The target is the coenzyme Q-binding protein COQ10 START domain-containing protein from Gordonia.

Target sequence: MIHEKYQLAVPAAPEVALAILKDVEGMDAWLRPHLPRWPKITASTWVVERTDDGDPLLVAAKTSALGISDETLTAYRWTPDGVTTTLRSSRVLRSSQSTYAIEETAAGTSLMRVEVSADVKIRLPRILERRMESVQRDFATALQRAFVAEAERRRRR

Starting minibinder sequence: HHHHFFFPHFFFLARLVVLLEALADDKDEDASEDVRELRRIARALPRAARRGDDEAPDRLDDRFERVVERAREAGDDDAEELLFRLIRA

Backbone model:
């Protein structure tokens, strides 16, 4: 069982942070420079269903490395200041839910609060748990760096 | 102190990295030929990367993929389940 809370300072207004979250199909491109070079990772994300307002409602992703892949299906429920996501299917996770809440901290800056819970289908052997935590933190750090970089790029436009 | 957000589909990648490292360290001599080949490749990837030769890691990635695909044709079609079976075998 995983339960984690994070906060991320975003160097852009809340509407920019929200726009990045809504642009799920663009995520693979702004993440790529921050992913490890080896093993080679291919990832694609696409919207299966949209709300009447055109926002993602059901999102699919396929992530592959070394001929091994996972496919996820995730439901999105938008709020005025963020989103709740609920995992519908995965080969690795039995369940997962996340919440993203964005608030303005100063003109042109924001704070994004993230809460994640997840339950894995098959637990790793305990000898690997510490290594898993370390690797997971490295990926999370890369994702944070990528999000901030994308927010900076959008702010400058 | 504040931390990073998490996307569930990247959880798979973290587990894959950990399992690849475990596969490289595995010493089970009774493993099948496919498992032994995957183990050899998993050990070779870090060495190829240290040499700075991008072509060798690409060839090793391709070979790994072919071995995995062969195992998948034999009835193993889930990436993580395959790796768990390979480590335990």

All structures and binding effects described here, however plausible, are computed rather than measured.

## Variant 1

The binder mutations p.Phe64Leu and p.Glu65Tyr are predicted to diminish binding sharply. In the starting design, both residues lie in helix 3 against target Leu66, and Glu65 also meets target Gly67. The variant cannot be placed reliably on the target, so its contacts offer no explanation. The starting design remains the working design.

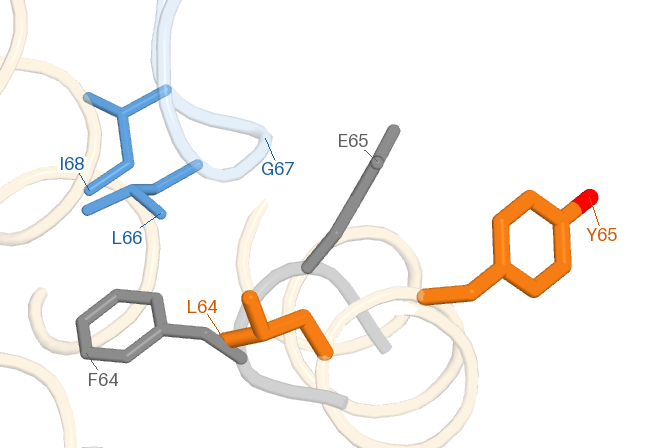
The p.Phe64Leu and p.Glu65Tyr sites near target Leu66, Gly67 and Ile68, with old side chains gray, new ones orange and target residues blue. Dashes in these pictures mark polar contacts in a single prediction; a bond that most other predictions lack is treated as absent in the text.

## Variant 2

Together, p.Phe6Trp, p.Phe10Tyr, p.Leu13Asp and p.Asp77Pro are computed to be strongly unfavorable and are dropped. No dependable binding mode emerges. Binder Leu13 originally rests among target Ile41, Thr63 and Phe139, where burying a carboxylate would probably be costly. Proline could also disturb helix 4, and the enlarged aromatics may fit poorly.

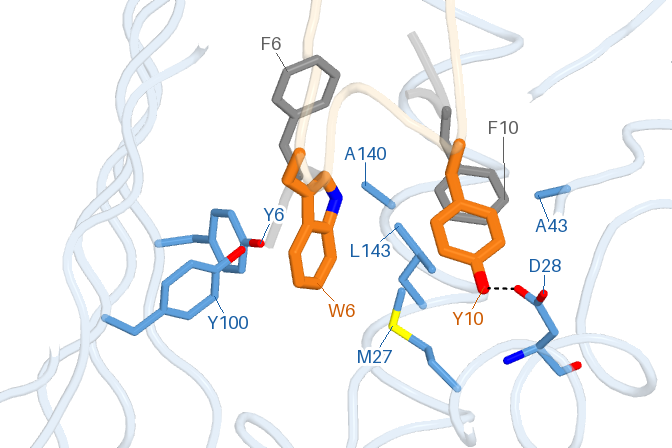
Mutations p.Phe6Trp and p.Phe10Tyr near target Met27, Tyr100 and Leu143.

## Variant 3

Combining p.His4Phe, p.Phe64Val, p.Glu65Asp and p.Leu83Ser is expected to hurt binding severely. Again the placement is uncertain. The last three mutations shrink side chains that cover target Leu66, Gly67 and Ile68, possibly weakening the hold on that stretch. None is kept.

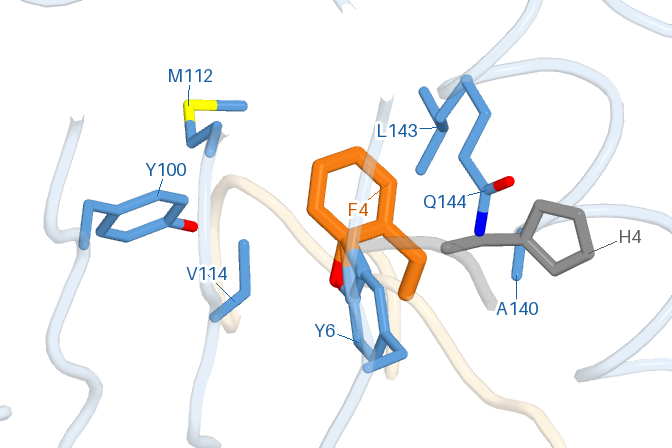
Mutation p.His4Phe near target Tyr6, Ala140, Leu143 and Gln144.

## Variant 4

The set p.His3Leu, p.His4Phe, p.Phe5Ser and p.Ala49Val is predicted to improve binding and yields a new working design. In the binder's N-terminal loop, Phe4 takes over contact with target Leu143 from the former Phe5, while Leu3 and Ser5 only graze the target. Val49 in helix 2 now leans on target Trp38. These nonpolar contacts may offset the lost salt bridge between binder Asp54 and target Arg37.

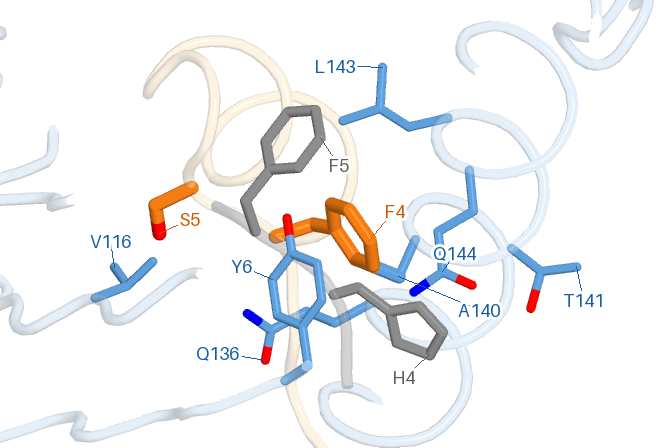
Mutations p.His4Phe and p.Phe5Ser near target Tyr6, Ala140 and Leu143.

## Variant 5

With p.Phe12Asn and p.Glu55Ile, the variant is predicted to impair binding greatly, and it is discarded. It has no reliable docked arrangement. Binder Phe12 in helix 1 spans target Thr63, Ile68, Ser69, Asp70 and Val92, whereas Glu55 only brushes target Arg37. Losing the broad aromatic surface is therefore the likelier cause.

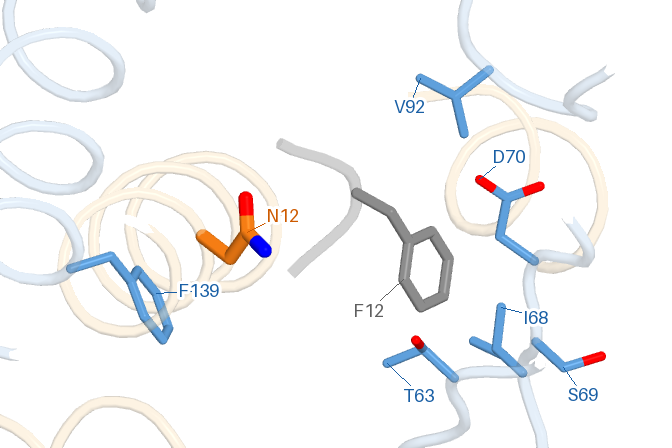
Mutation p.Phe12Asn near target Thr63, Ile68, Asp70 and Val92.

## Variant 6

Introducing p.Phe11Asn, p.Asp61Gln and p.Arg88Pro is predicted to boost binding, and all three are carried forward. Binder Asn11 gives up the ring's contacts with target Ile2, Val120 and Met132, but stays against Val92 and Leu93 and hydrogen-bonds to Gln136. Binder Gln61 keeps a hydrogen bond to the backbone of target Lys40 and adds packing there. Binder Pro88 engages target Arg91 and Ile122, where arginine had no stable contact. The individual contributions cannot be separated.

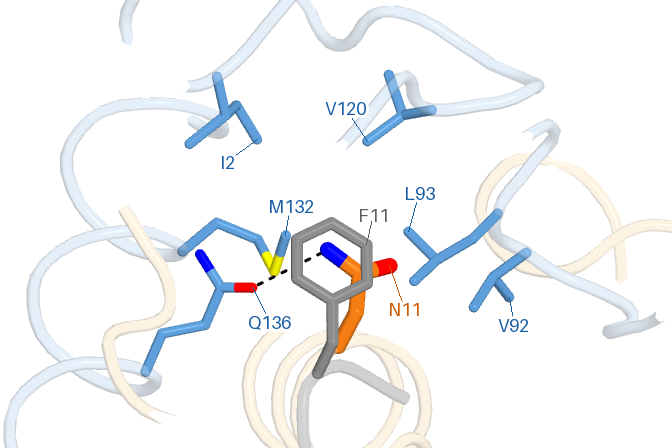
Mutation p.Phe11Asn near target Val92, Leu93, Met132 and Gln136.

## Variant 7

Mutations p.Phe4His, p.Leu13Ile and p.Pro57Val are computed to be unfavorable and are not adopted. The binder shifts, and His4 forms hydrogen bonds with target Tyr76 and Tyr100, the latter already a partner of Phe4. Binder Ile13 trades target Thr63 for Ala65, and Val57 loses the proline's contact with target Trp38. The added polar contacts apparently do not compensate for the other changes.

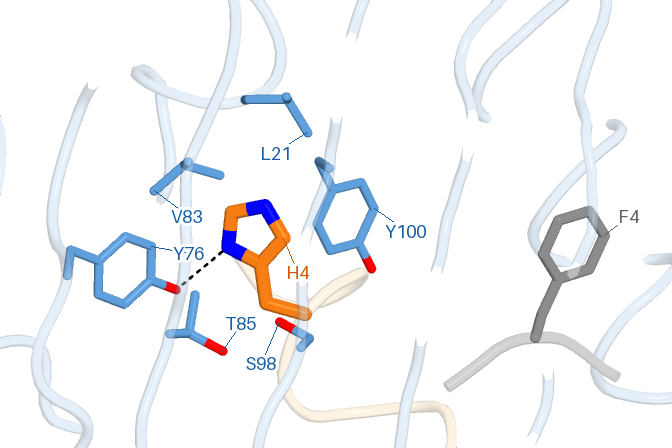
Mutation p.Phe4His near target Leu21, Tyr76, Thr85 and Tyr100.

## Variant 8

The combination of p.Phe6Ala, p.Val17Ile, p.Leu86Phe and p.Ile87Val is expected to help binding and becomes the working design. Binder Ile17 extends beyond target Val135 to Pro39 and Phe139, and Phe86 in helix 4 covers target Leu124 and Leu128. Both plausibly bury more nonpolar surface. Ala6 largely withdraws from target Met27, Tyr100 and Leu143, while neighboring binder Phe7 gains target Ile2 and Ala118. Contacts at position 87 remain faint.

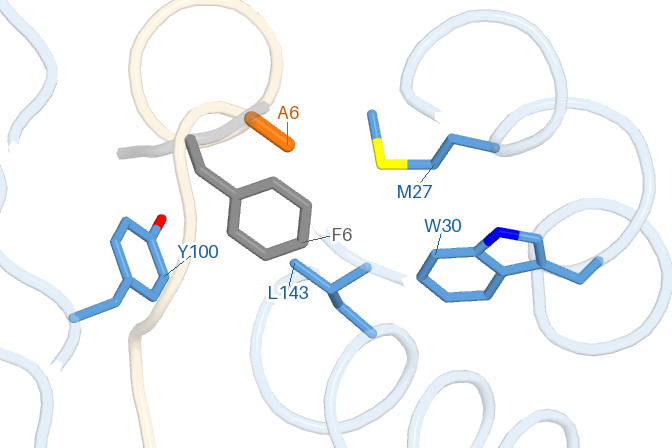
Mutation p.Phe6Ala near target Met27, Trp30, Tyr100 and Leu143.

## Variant 9

Adding p.His2Asp, p.Leu16Tyr and p.Asp54Tyr is predicted to diminish binding greatly, so the working design stands. Binder position 2 has no lasting contact either way. Tyr16 exchanges target Ala65 for Leu66, and Tyr54 gains a backbone hydrogen bond to target Arg37. Binder Phe7 and Phe10 lose target Val116 and Ala140, respectively. Tyrosine may crowd position 16, but the contacts do not explain so large an effect.

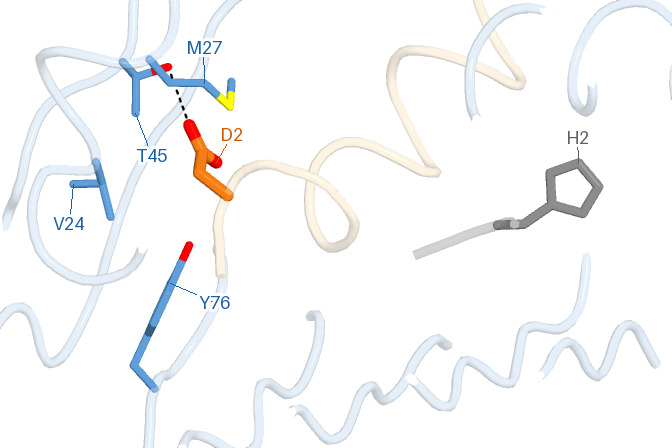
Mutation p.His2Asp with target Val24, Met27, Thr45 and Tyr76.

## Variant 10

The pair p.His9Met and p.Leu20Val is computed to be favorable and enters the working design. Binder Met9 stays against target Thr63 but forfeits the histidine's hydrogen bonds to Thr63 and Thr72. Methionine may be easier to bury there. Binder Val20 switches from target Leu66 to Trp38, while binder Phe84 and Val87 gain target Ile122 and Val92, respectively.

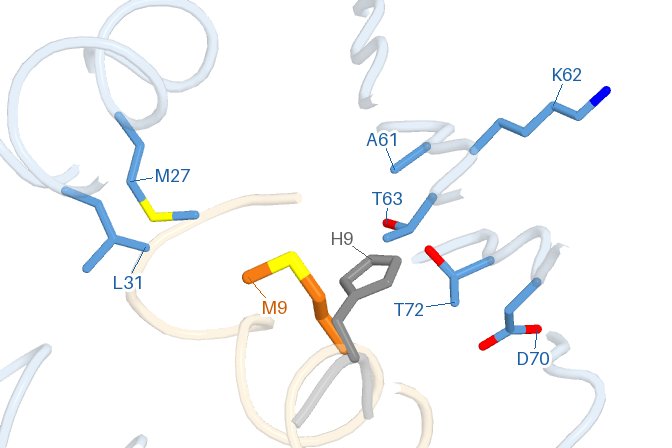
Mutation p.His9Met near target Ala61, Thr63 and Thr72.

## Variant 11

Together, p.Arg15Val and p.Pro88Ser are predicted to impair binding, and neither is retained. Binder Val15 still touches target Val92 and Met132, but cannot donate the arginine's hydrogen bond to the backbone of target Ile122. Binder Ser88 replaces packing on that residue with hydrogen bonds to target Arg94 and Lys121. The binder also moves, separating its Leu3 from target Leu143 and its Phe4 from target Tyr100, which may contribute.

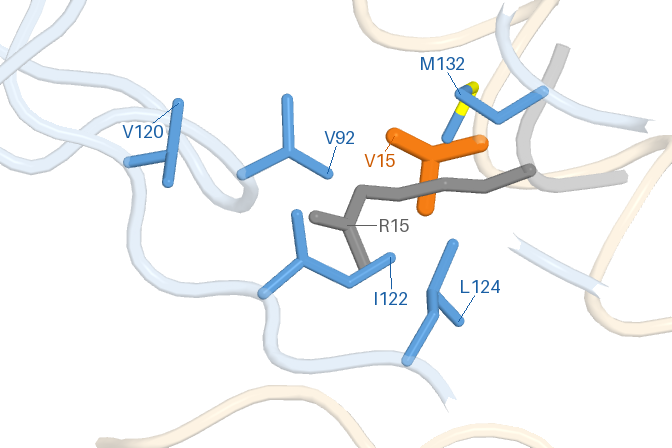
Mutation p.Arg15Val near target Val92, Ile122 and Met132.

## Variant 12

Mutations p.Phe7Tyr and p.Asn11Lys are expected to hurt binding and are set aside. Binder Tyr7 keeps most of the phenylalanine's partners but loses target Ile2. Binder Lys11 preserves the hydrogen bond to target Gln136 while exchanging Val92 for Met132. Placing a hydroxyl and a charge in these mostly nonpolar surroundings may carry a desolvation cost.

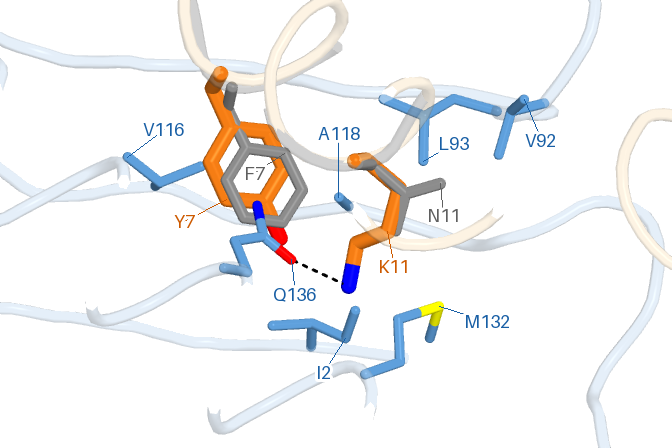
Mutations p.Phe7Tyr and p.Asn11Lys near target Ile2, Leu93, Val116 and Gln136.

## Variant 13

The variant carrying p.Leu3Glu and p.Phe86Leu is predicted to diminish binding and is not taken further. In the working design, binder Leu3 now nestles among target Leu21, Trp30, Leu143 and Phe147. Glu3 lies against target Tyr6 instead, consistent with a charge avoiding that hydrophobic pocket. Binder Leu86 loses target Leu124 and Leu128, and the shifted binder's Phe7 leaves target Ile2, Leu93 and Val116.

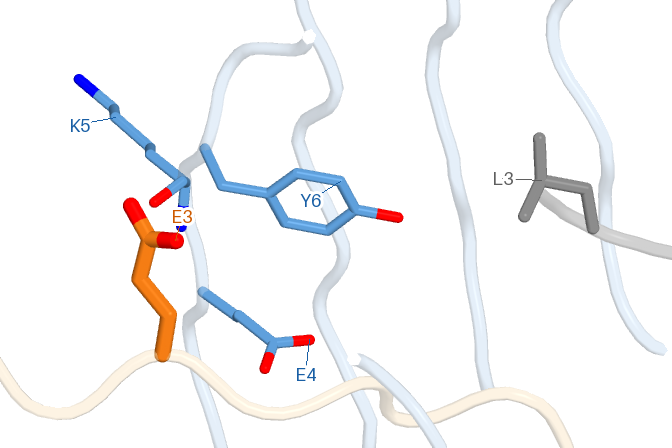
Mutation p.Leu3Glu near target Glu4, Lys5 and Tyr6.

## Variant 14

The set p.Pro8Glu, p.Leu13Arg, p.Phe64Leu and p.Val87Pro is computed to be highly unfavorable and is rejected. Binder Arg13 remains against target Ile41 and Phe139, bringing charge into a nonpolar site. Binder Glu8 gains a hydrogen bond to target Ser96 but loses target Leu87. Leu64 keeps target Leu66, while Pro87 retains only target Val92. Burial of the new charges is a plausible, though unisolated, cause.

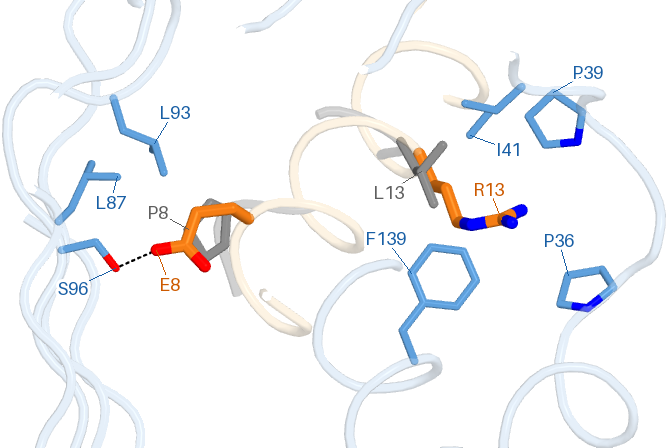
Mutations p.Leu13Arg and p.Pro8Glu near target Ile41, Leu93, Ser96 and Phe139.

## Variant 15

Pairing p.Ala14Leu with p.Val18Arg is predicted to impair binding severely, leaving the working design unchanged. No trustworthy placement is found. Binder Ala14 sits against target Met132, Val135 and Gln136, where leucine may not fit. Binder Val18 faces target Leu128, Arg131 and Met132, so arginine there could add both bulk and charge repulsion.

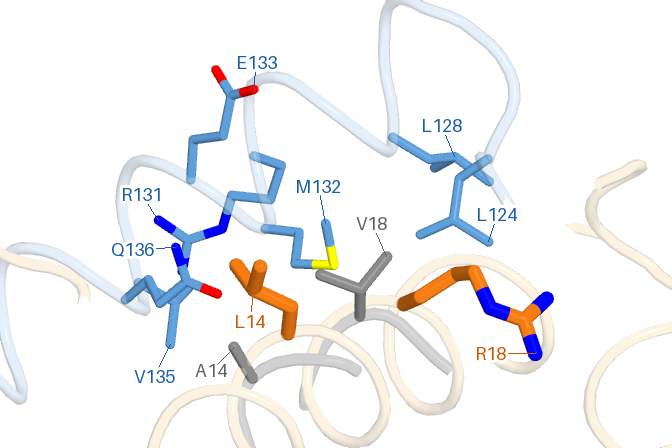
Mutations p.Ala14Leu and p.Val18Arg near target Leu128, Arg131, Met132 and Val135.

## Variant 16

Mutations p.Asn11Leu and p.Ala14Gly are expected to hurt binding and are not kept. Binder Leu11 reaches target Ile2 and Met132 but cannot form the asparagine's hydrogen bond to Gln136. Gly14 hardly meets the target helix that alanine rested on, and glycine may also destabilize binder helix 1.

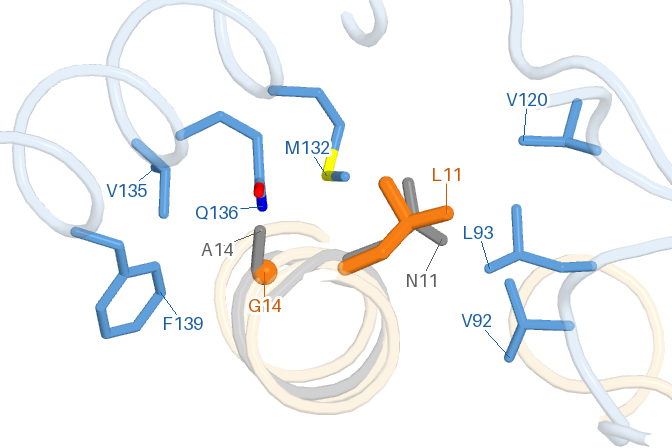
Mutations p.Asn11Leu and p.Ala14Gly near target Leu93, Met132, Val135 and Gln136.

## Final design

Variant 10, which accumulates the mutations of variants 4, 6 and 8 along with its own, is the best overall. It has a confidently modelled interface and is predicted to bind far better than the starting design.

Final sequence: HHLFSAFPMFNFLARLIVLVEALADDKDEDASEDVRELRRIARALPRAVRRGDDEAPDRLQDRFERVVERAREAGDDDAEELLFRFVPA

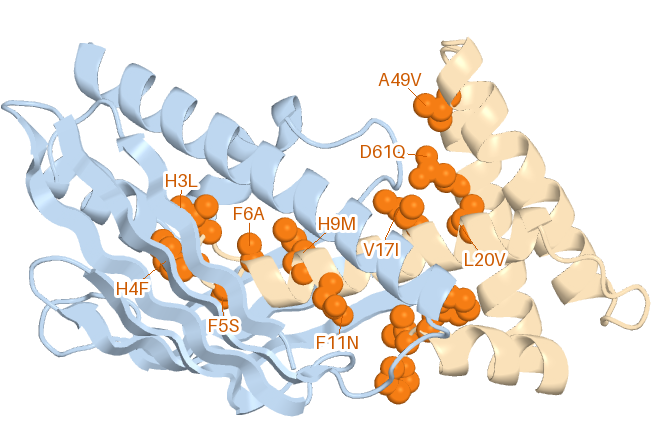
The final complex, with the target pale blue, the binder pale orange and side chains that differ from the start shown as orange spheres.

## What the predictions favor

The predictions favor a largely hydrophobic helix 1, preceded by a loop with nonpolar anchors. Because mutations come in groups, the preference at any single position is an inference. Binder Leu3 occupies the pocket lined by target Leu21, Trp30, Leu143 and Phe147, and Phe4 meets target Tyr76 and Tyr100. Phenylalanine suits binder positions 7, 10 and 12, near target Val116, Phe139 and Ile68, respectively. Positions 9, 13, 16, 17 and 18 take aliphatic or methionine side chains, while position 14 appears to need a small one, with alanine favored.

A few polar binder residues complement this core: Asn11 pairs with target Gln136, Arg15 with the backbone of target Ile122, and Glu21 with target Arg131. Around it, binder Val20 and Val49 cover target Trp38, Phe64 and Glu65 cover target Leu66, Phe86 covers target Leu124 and Leu128, and Pro88 meets target Ile122.

The predictions argue against charges at binder positions 3, 13 and 18, a small polar residue at 12, either bulk or glycine at 14, and shrinking Phe64. Extra hydrogen bonds are not sufficient in themselves, since several variants that gain them while losing nonpolar contacts are predicted to bind less well.